The starting design is a 67-residue helical minibinder set against a bacterial HepT-like domain-containing protein.

Target: MNLKDLCEEIAIEVELLESVIKEISLLRNDLTEREPTVREKTAAGAFLAQFYGGIENIMKRISLFHSVPMPTGDNWHADLFRRFCQPPYKTLPLLFDEQLAIDMAPFRKFRHVVYHGYGFELDWDRMKEGLAKNDDVFNRFKHKLNEYLNGLEK

Starting design: MNGKEARREIRSILRELKYALENNIPLSDEQIEAIEKALDEIEKADPDAESQVAHLRILLARVIEQQ

Co-folded model of the target and the binder:
Amino acid sequence: MNLKDLCEEIAIEVELLESVIKEISLLRNDLTEREPTVREKTAAGAFLAQFYGGIENIMKRISLFHSVPMPTGDNWHADLFRRFCQPPYKTLPLLFDEQLAIDMAPFRKFRHVVYHGYGFELDWDRMKEGLAKNDDVFNRFKHKLNEYLNGLEK
Amino acid sequence: MNGKEARREIRSILRELKYALENNIPLSDEQIEAIEKALDEIEKADPDAESQVAHLRILLARVIEQQ
């Protein structure tokens, strides 16, 4: 994969992530003054999982660009995430500083639970917290991502 | 369909659905069927597209509901 392809694929993921965040915002606004239905909880779980899923896809594309193979084993999702934390693995960029890594951890849990079909078991108080925080977390992630991409072009 | 083509198709579908939602523009039955078929093909061709396809199916459902 060349730099042009990496940038295009990341741009596509960012467009999807912005769409997910818009849907989260609309859902959050609908829920500020009433209790959620089961359907609304299910939608929230799906959007929170899609949020992390898109970020994970970006990590996979960057790994491919750097010729770093995916982690193996039962914990490969957590291992992949850790590779972009301090200290970063091999040639991979630091995308998650200490505080951002802490703030990202709940979203990785949402993705894991929903991916295995247990999204209805998610605690509403935790989901509410995620819905409230995901926009800030995404903006901080985008900042790090853009620093990385700008560094590649130079 | 290769992975690069699948991701470009995802972007195309996303932009079409966003435009329809933002402007309250209905999609024809033919357009809806074409999007559904494309999403099925993308999901088969690219294992990393699960999250993207799931999101697009939700947006498509919203477009259908507003009609």

The binder lays helices 1 and 3 on a helical face of the target. Its I10, L14, Q52 and L56 gather around target L16, with charged pairs nearby. All structures and binding effects described here are computed, not measured. Each design is compared with the parent sequence, the best so far, and substitutions are always in the binder.

## Design 1

Q: What follows from I to V at position 10, E to R at 22, A to R at 54 and L to M at 59?

A: Predicted affinity is far lower. In the parent, I10 rests on target L16 and L59 on target E23. The variant has no reliable placement, so no single substitution can be blamed.

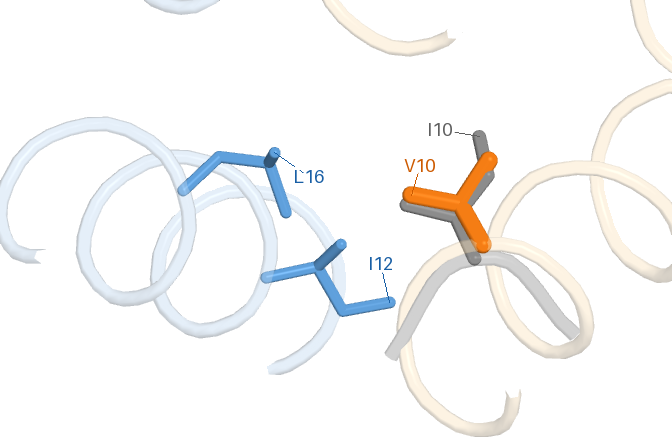
I to V at position 10 beside target I12 and L16, with the old side chain gray, the new orange and the target blue. Each close-up shows one of several predicted models, with close polar atoms joined by dashes; the text goes by what most predictions agree on, which may be fewer bonds.

## Design 2

Q: How about L to R at position 14, E to W at 50, S to N at 51 and L to F at 56?

A: This is expected to be a much weaker binder, and its position is uncertain. Both leucines originally touch target L16, whose nonpolar surface may tolerate added charge or bulk poorly.

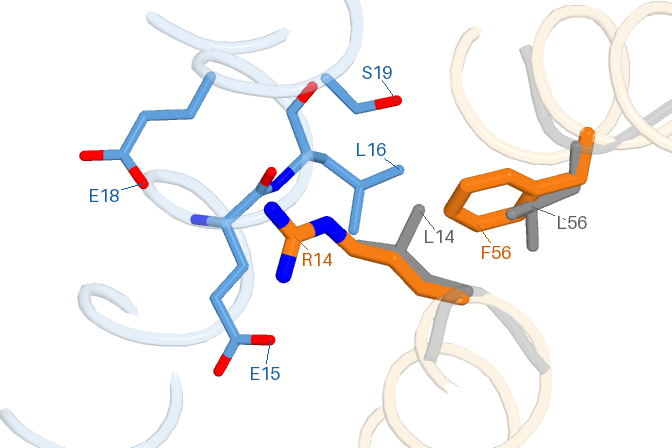
L to R at position 14 and L to F at 56, overlaid on the parent pose near target E15 and L16.

## Design 3

Q: What comes of L to A at position 14, R to Q at 15, L to K at 59 and R to E at 62?

A: The design is far inferior by the score, with no dependable pose. It gives up the side chains that form salt bridges to target E15 and E23, and binder E62 could repel the latter.

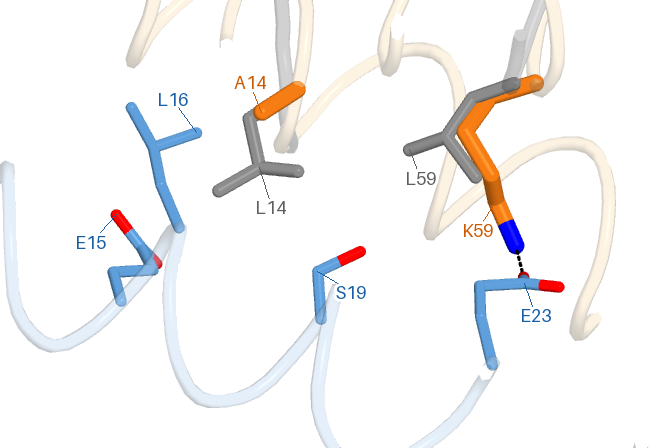
L to A at position 14 and L to K at 59, with target E15, L16 and E23.

## Design 4

Q: What about R to H at position 8, D to S at 46, D to Y at 48 and E to W at 50?

A: Predicted affinity falls sharply. Binder Y48 leans on target K60 and W50 spreads over target A49, G53, R111 and Y115, but the salt bridges from positions 8, 48 and 50 vanish. The added packing apparently cannot compensate.

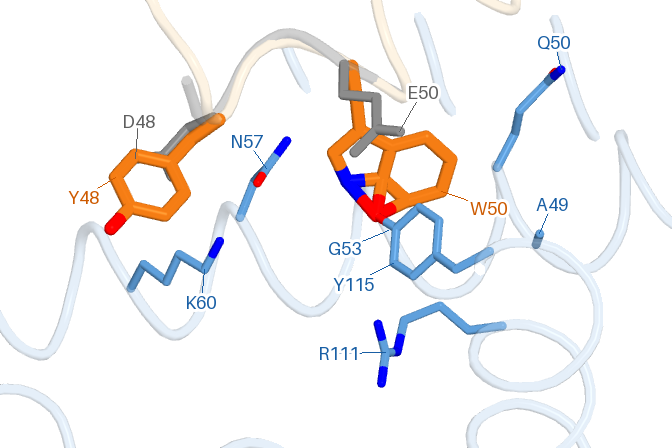
D to Y at position 48 and E to W at 50, with target K60, R111 and Y115.

## Design 5

Q: How do E to R at position 22, D to H at 46, D to K at 48 and R to K at 62 fare?

A: A much weaker binder is expected, and no clear pose emerges. Binder D48 pairs with target K60 and R61 in the parent, so a lysine there could turn attraction into repulsion.

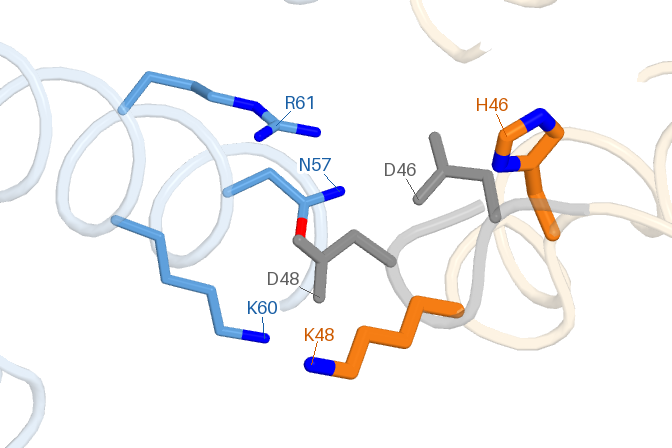
D to K at position 48 and D to H at 46, with target N57, K60 and R61.

## Design 6

Q: What happens with R to K at position 11, L to F at 14, A to E at 54 and L to R at 59?

A: Predicted affinity is much lower. The parent's R11 and L14 cover target I12, E15 and L16. Their replacements cannot be judged individually, because the variant's placement is unreliable.

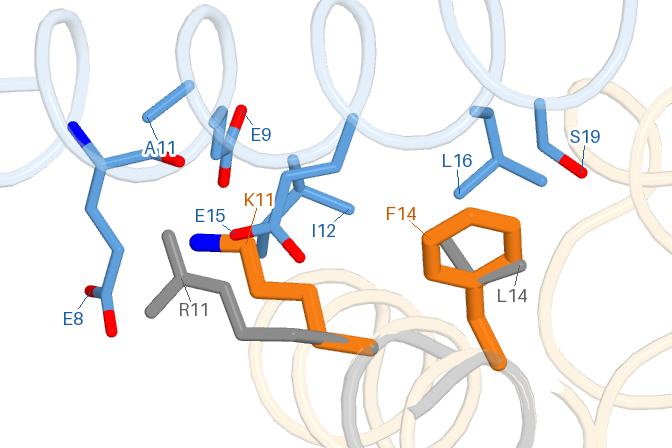
R to K at position 11 and L to F at 14, overlaid on the parent pose near target I12, E15 and L16.

## Design 7

Q: And R to N at position 11, Q to T at 52, A to H at 54 and L to S at 59?

A: By the score, this is greatly inferior, with no trustworthy pose. Shorter side chains may fail to reach target E15, E13 and E23, which the parent's R11, Q52 and L59 respectively contact.

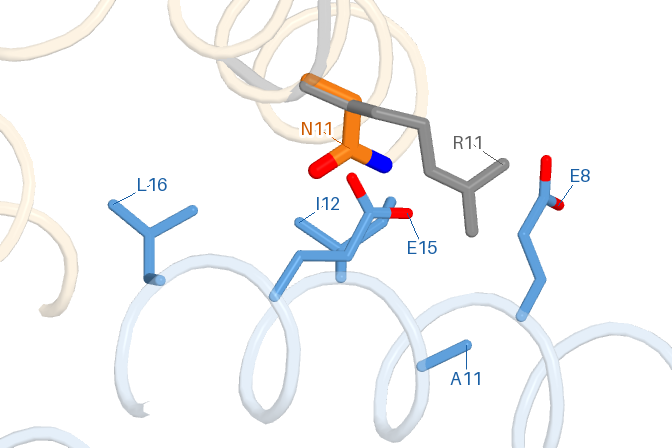
R to N at position 11, overlaid on the parent pose near target I12 and E15.

## Design 8

Q: What does R to L at position 7 do alone?

A: Predicted affinity is far lower. Leucine adds packing on target I12 but loses the salt bridge to target E9. Binder D48 also loses its links to target N57 and R61. These polar contacts seem to outweigh relieving the arginine's like-charge approach to R61.

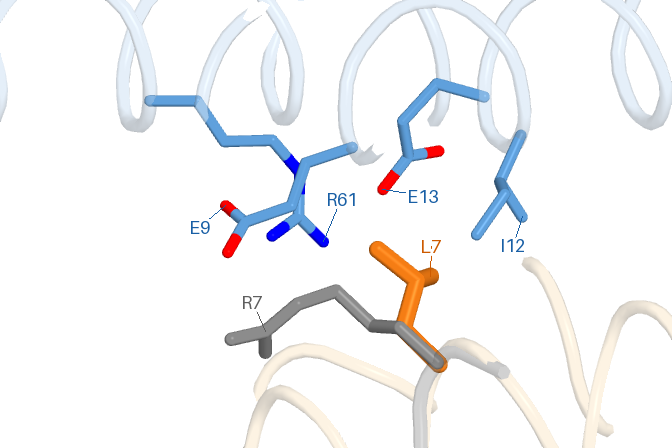
R to L at position 7, with target E9, I12 and R61.

## Design 9

Q: What results from R to K at position 8, R to H at 11, E to D at 50 and L to K at 56?

A: The design is expected to be a far weaker binder, and its pose is unresolved. Altered salt bridges to target E8, E15 and R111 could contribute, as could a charge replacing the leucine against target L16.

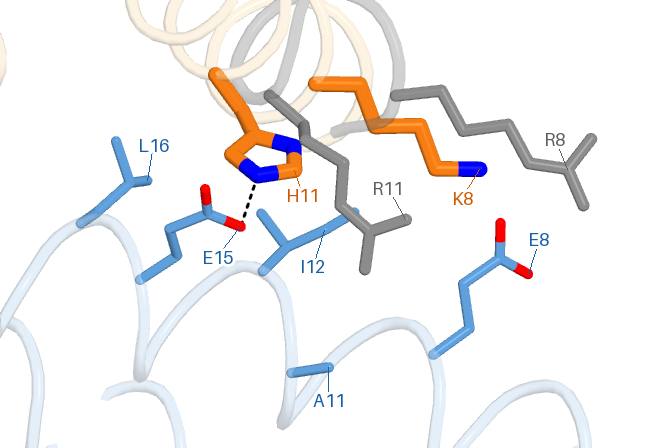
R to H at position 11 and R to K at 8, with target E8, I12 and E15.

## Design 10

Q: How does R to Y at position 11 fare?

A: It is inferior by the score. Tyrosine keeps the packing on target I12 and lies against target E15, but cannot form arginine's salt bridge. Binder K18 picks up E15, apparently without making up the loss.

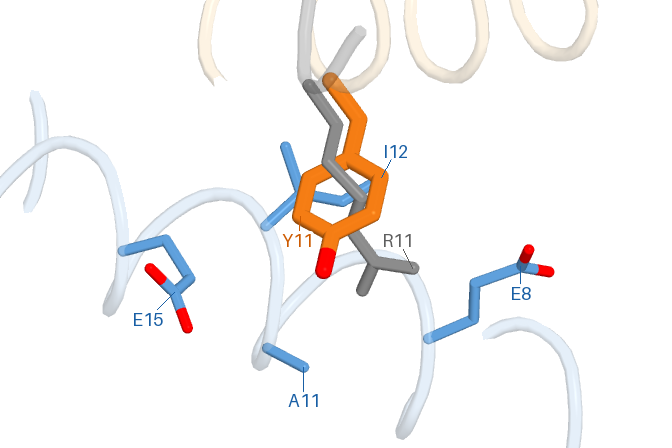
R to Y at position 11, with target I12 and E15.

## Design 11

Q: What does K to R at position 18 do?

A: Predicted affinity is higher, and this becomes the parent sequence. The lysine in helix 1 has no lasting target contact. Arginine hydrogen-bonds to target S19, forms a salt bridge with E23 and lies against K22, despite their like charges. Its longer reach and multiple hydrogen-bond donors probably explain the gain.

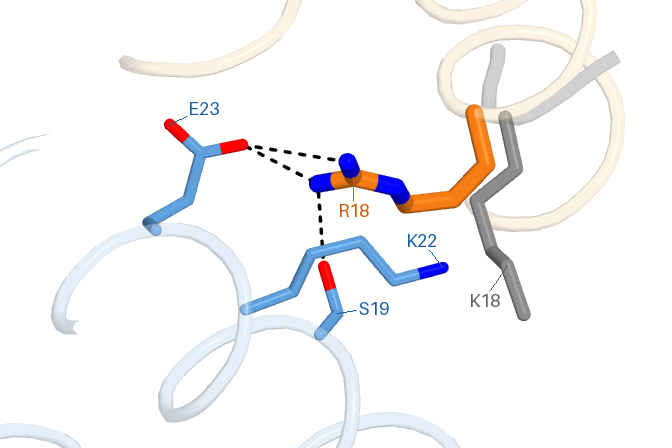
K to R at position 18, with target S19, K22 and E23.

## Design 12

Q: What about R to A at position 8, R to I at 11, R to M at 15 and E to D at 65?

A: A much weaker binder is expected. The arginines' salt bridges to target E8 and E15 disappear, and binder D65 loses a faint contact with target R39. Nonpolar side chains seem a poor match for the acidic strip facing helix 1.

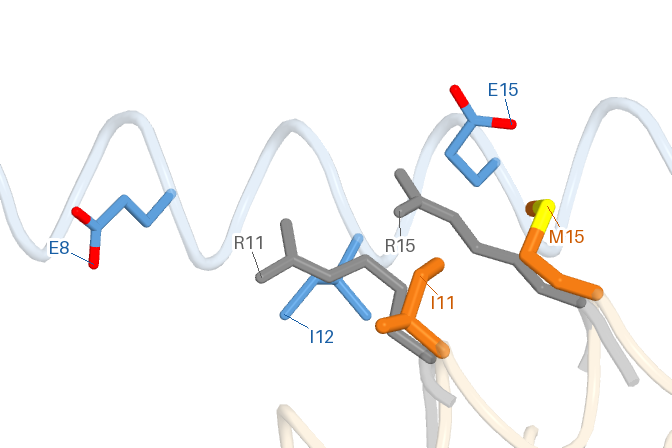
R to I at position 11 and R to M at 15, with target E8, I12 and E15.

## Design 13

Q: What follows from L to V at position 21?

A: Predicted affinity is essentially unchanged, and the parent stays. Neither side chain makes steady contact with the target.

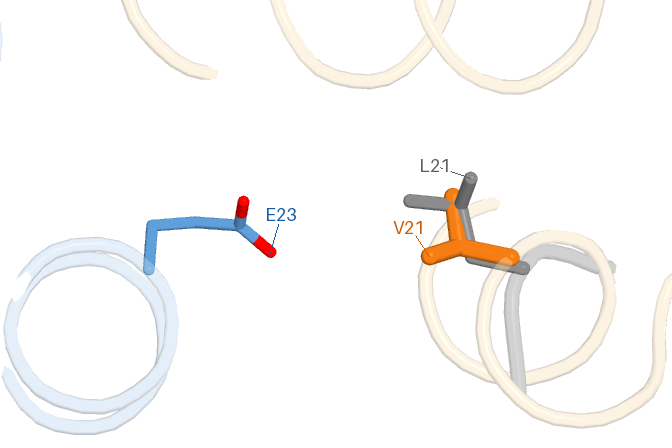
L to V at position 21, with target E23.

## Design 14

Q: How about E to N at position 50?

A: Predicted affinity is lower. The shorter, neutral asparagine loses the salt bridge to target R111 and the packing on Y115. Binder S51 also slips off target G53, suggesting that the glutamate helps seat this end of helix 3.

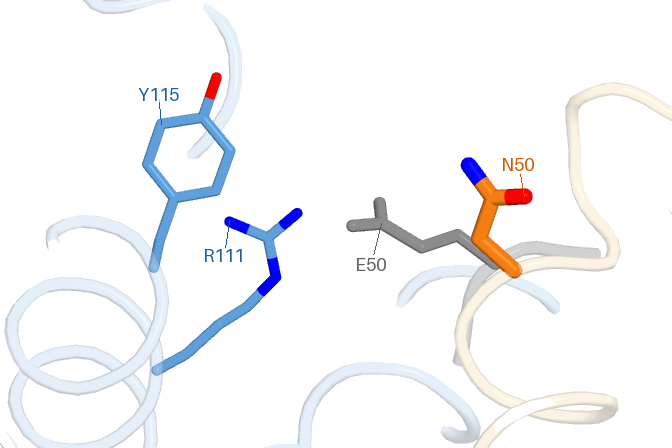
E to N at position 50, with target R111 and Y115.

## Design 15

Q: What happens with Q to E at position 52?

A: This is expected to be a weaker binder. Glutamate still touches target L16 and gains a hydrogen bond to N57. However, glutamine's hydrogen bond to target E13 gives way to adjacent negative charges, the likely cost.

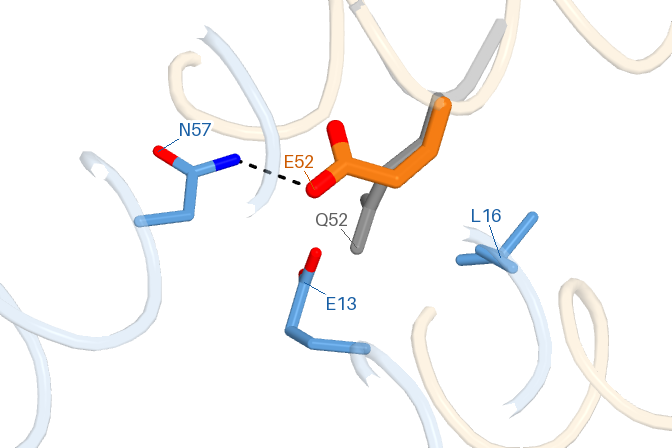
Q to E at position 52, with target E13, L16 and N57.

## Design 16

Q: What comes of R to A at position 15, L to M at 21, D to P at 48 and A to S at 54?

A: The result is far inferior by the score and cannot be placed reliably. Binder A15 cannot form a salt bridge with target E15, nor P48 with target K60 and R61. Proline may also reshape the loop.

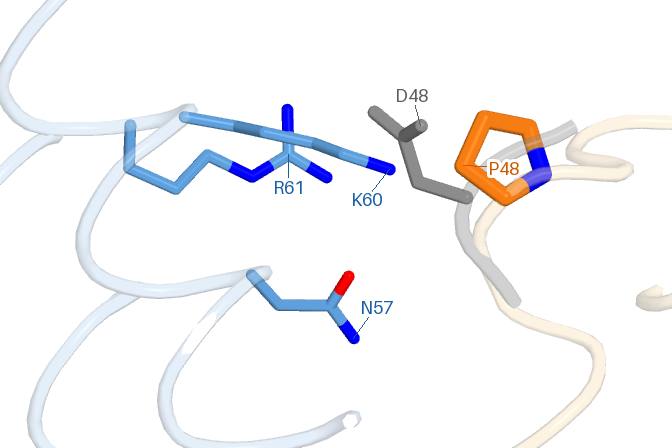
D to P at position 48, with target N57, K60 and R61.

## Design 17

Q: How do A to S at position 20, S to N at 51, Q to N at 52 and H to F at 55 fare?

A: The design is superior by the score and becomes the parent sequence. Binder F55 trades histidine's hydrogen bonds to target S19 and Q50 for wider packing, adding target L16, E23 and F47. N51 keeps its hydrogen bond to the backbone of target Q50 and now packs against that residue, while N52 preserves the bond to target E13.

Binder S20 makes no steady contact, and R18 stops packing on target K22. The phenyl ring plausibly suits this partly nonpolar patch, but no substitution is tested alone.

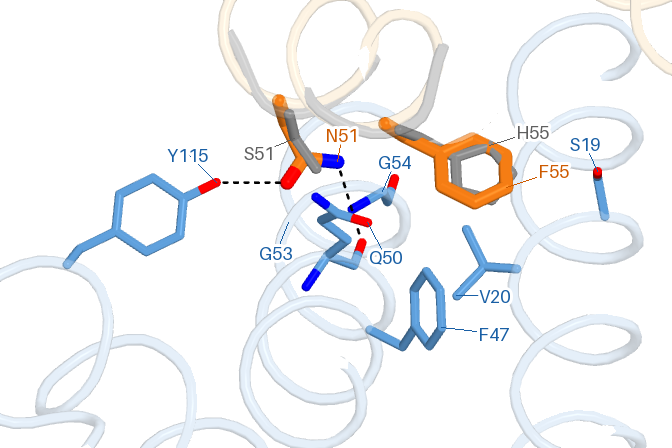
H to F at position 55 and S to N at 51, with target S19, V20, F47 and Q50.

## Design 18

Q: What about I to V at position 10, R to Y at 15, D to E at 48 and I to R at 58?

A: Predicted affinity is far lower, and the binder sits differently. Its R58 leaves target F47 for E8, close to the like-charged target K4. Binder Y15 turns to target E13 and N57, V10 moves from target L16 to I12, and E48 loses the loop's contacts. The shift obscures individual effects.

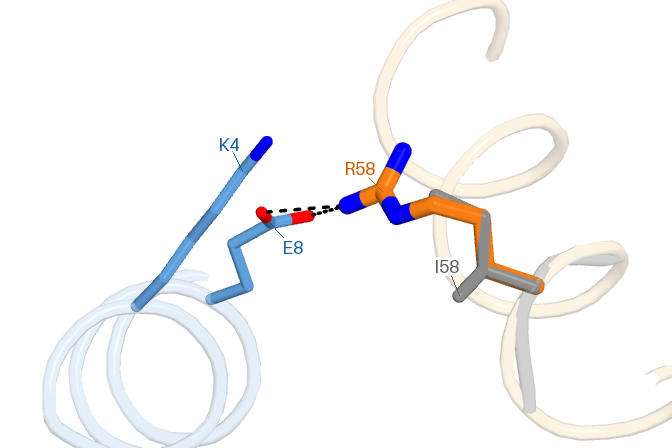
I to R at position 58 near target K4 and E8, with the old binder overlaid on the new pose.

## What the target wants

Design 17 is the best overall, with a confidently modelled interface and far higher predicted affinity than the start. It carries K to R at position 18, A to S at 20, S to N at 51, Q to N at 52 and H to F at 55.

Final design: MNGKEARREIRSILRELRYSLENNIPLSDEQIEAIEKALDEIEKADPDAENNVAFLRILLARVIEQQ

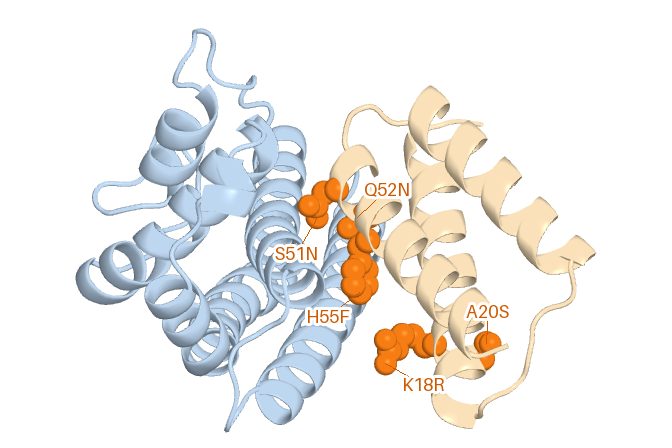
The final complex, with the target pale blue, the binder pale orange and side chains that differ from the start as orange spheres.

The predictions favor a nonpolar centre, with binder I10, L14, F55 and I58 covering target L16, V20 and F47. Around it, they favor arginines facing the target's acids: positions 7, 8, 11 and 15 toward E8, E9 and E15, and positions 18 and 62 toward E23. Single substitutions support this at 7, 11 and 18.

They also favor aspartate at 48 beside target K60 and R61, and neutral amides at 51 and 52 for target Q50 and E13. Glutamate at 50 is preferred to asparagine, although its contacts are not steady in the final model. The changes to avoid, by these predictions, are trading salt bridges for nonpolar packing and placing an acid beside target E13.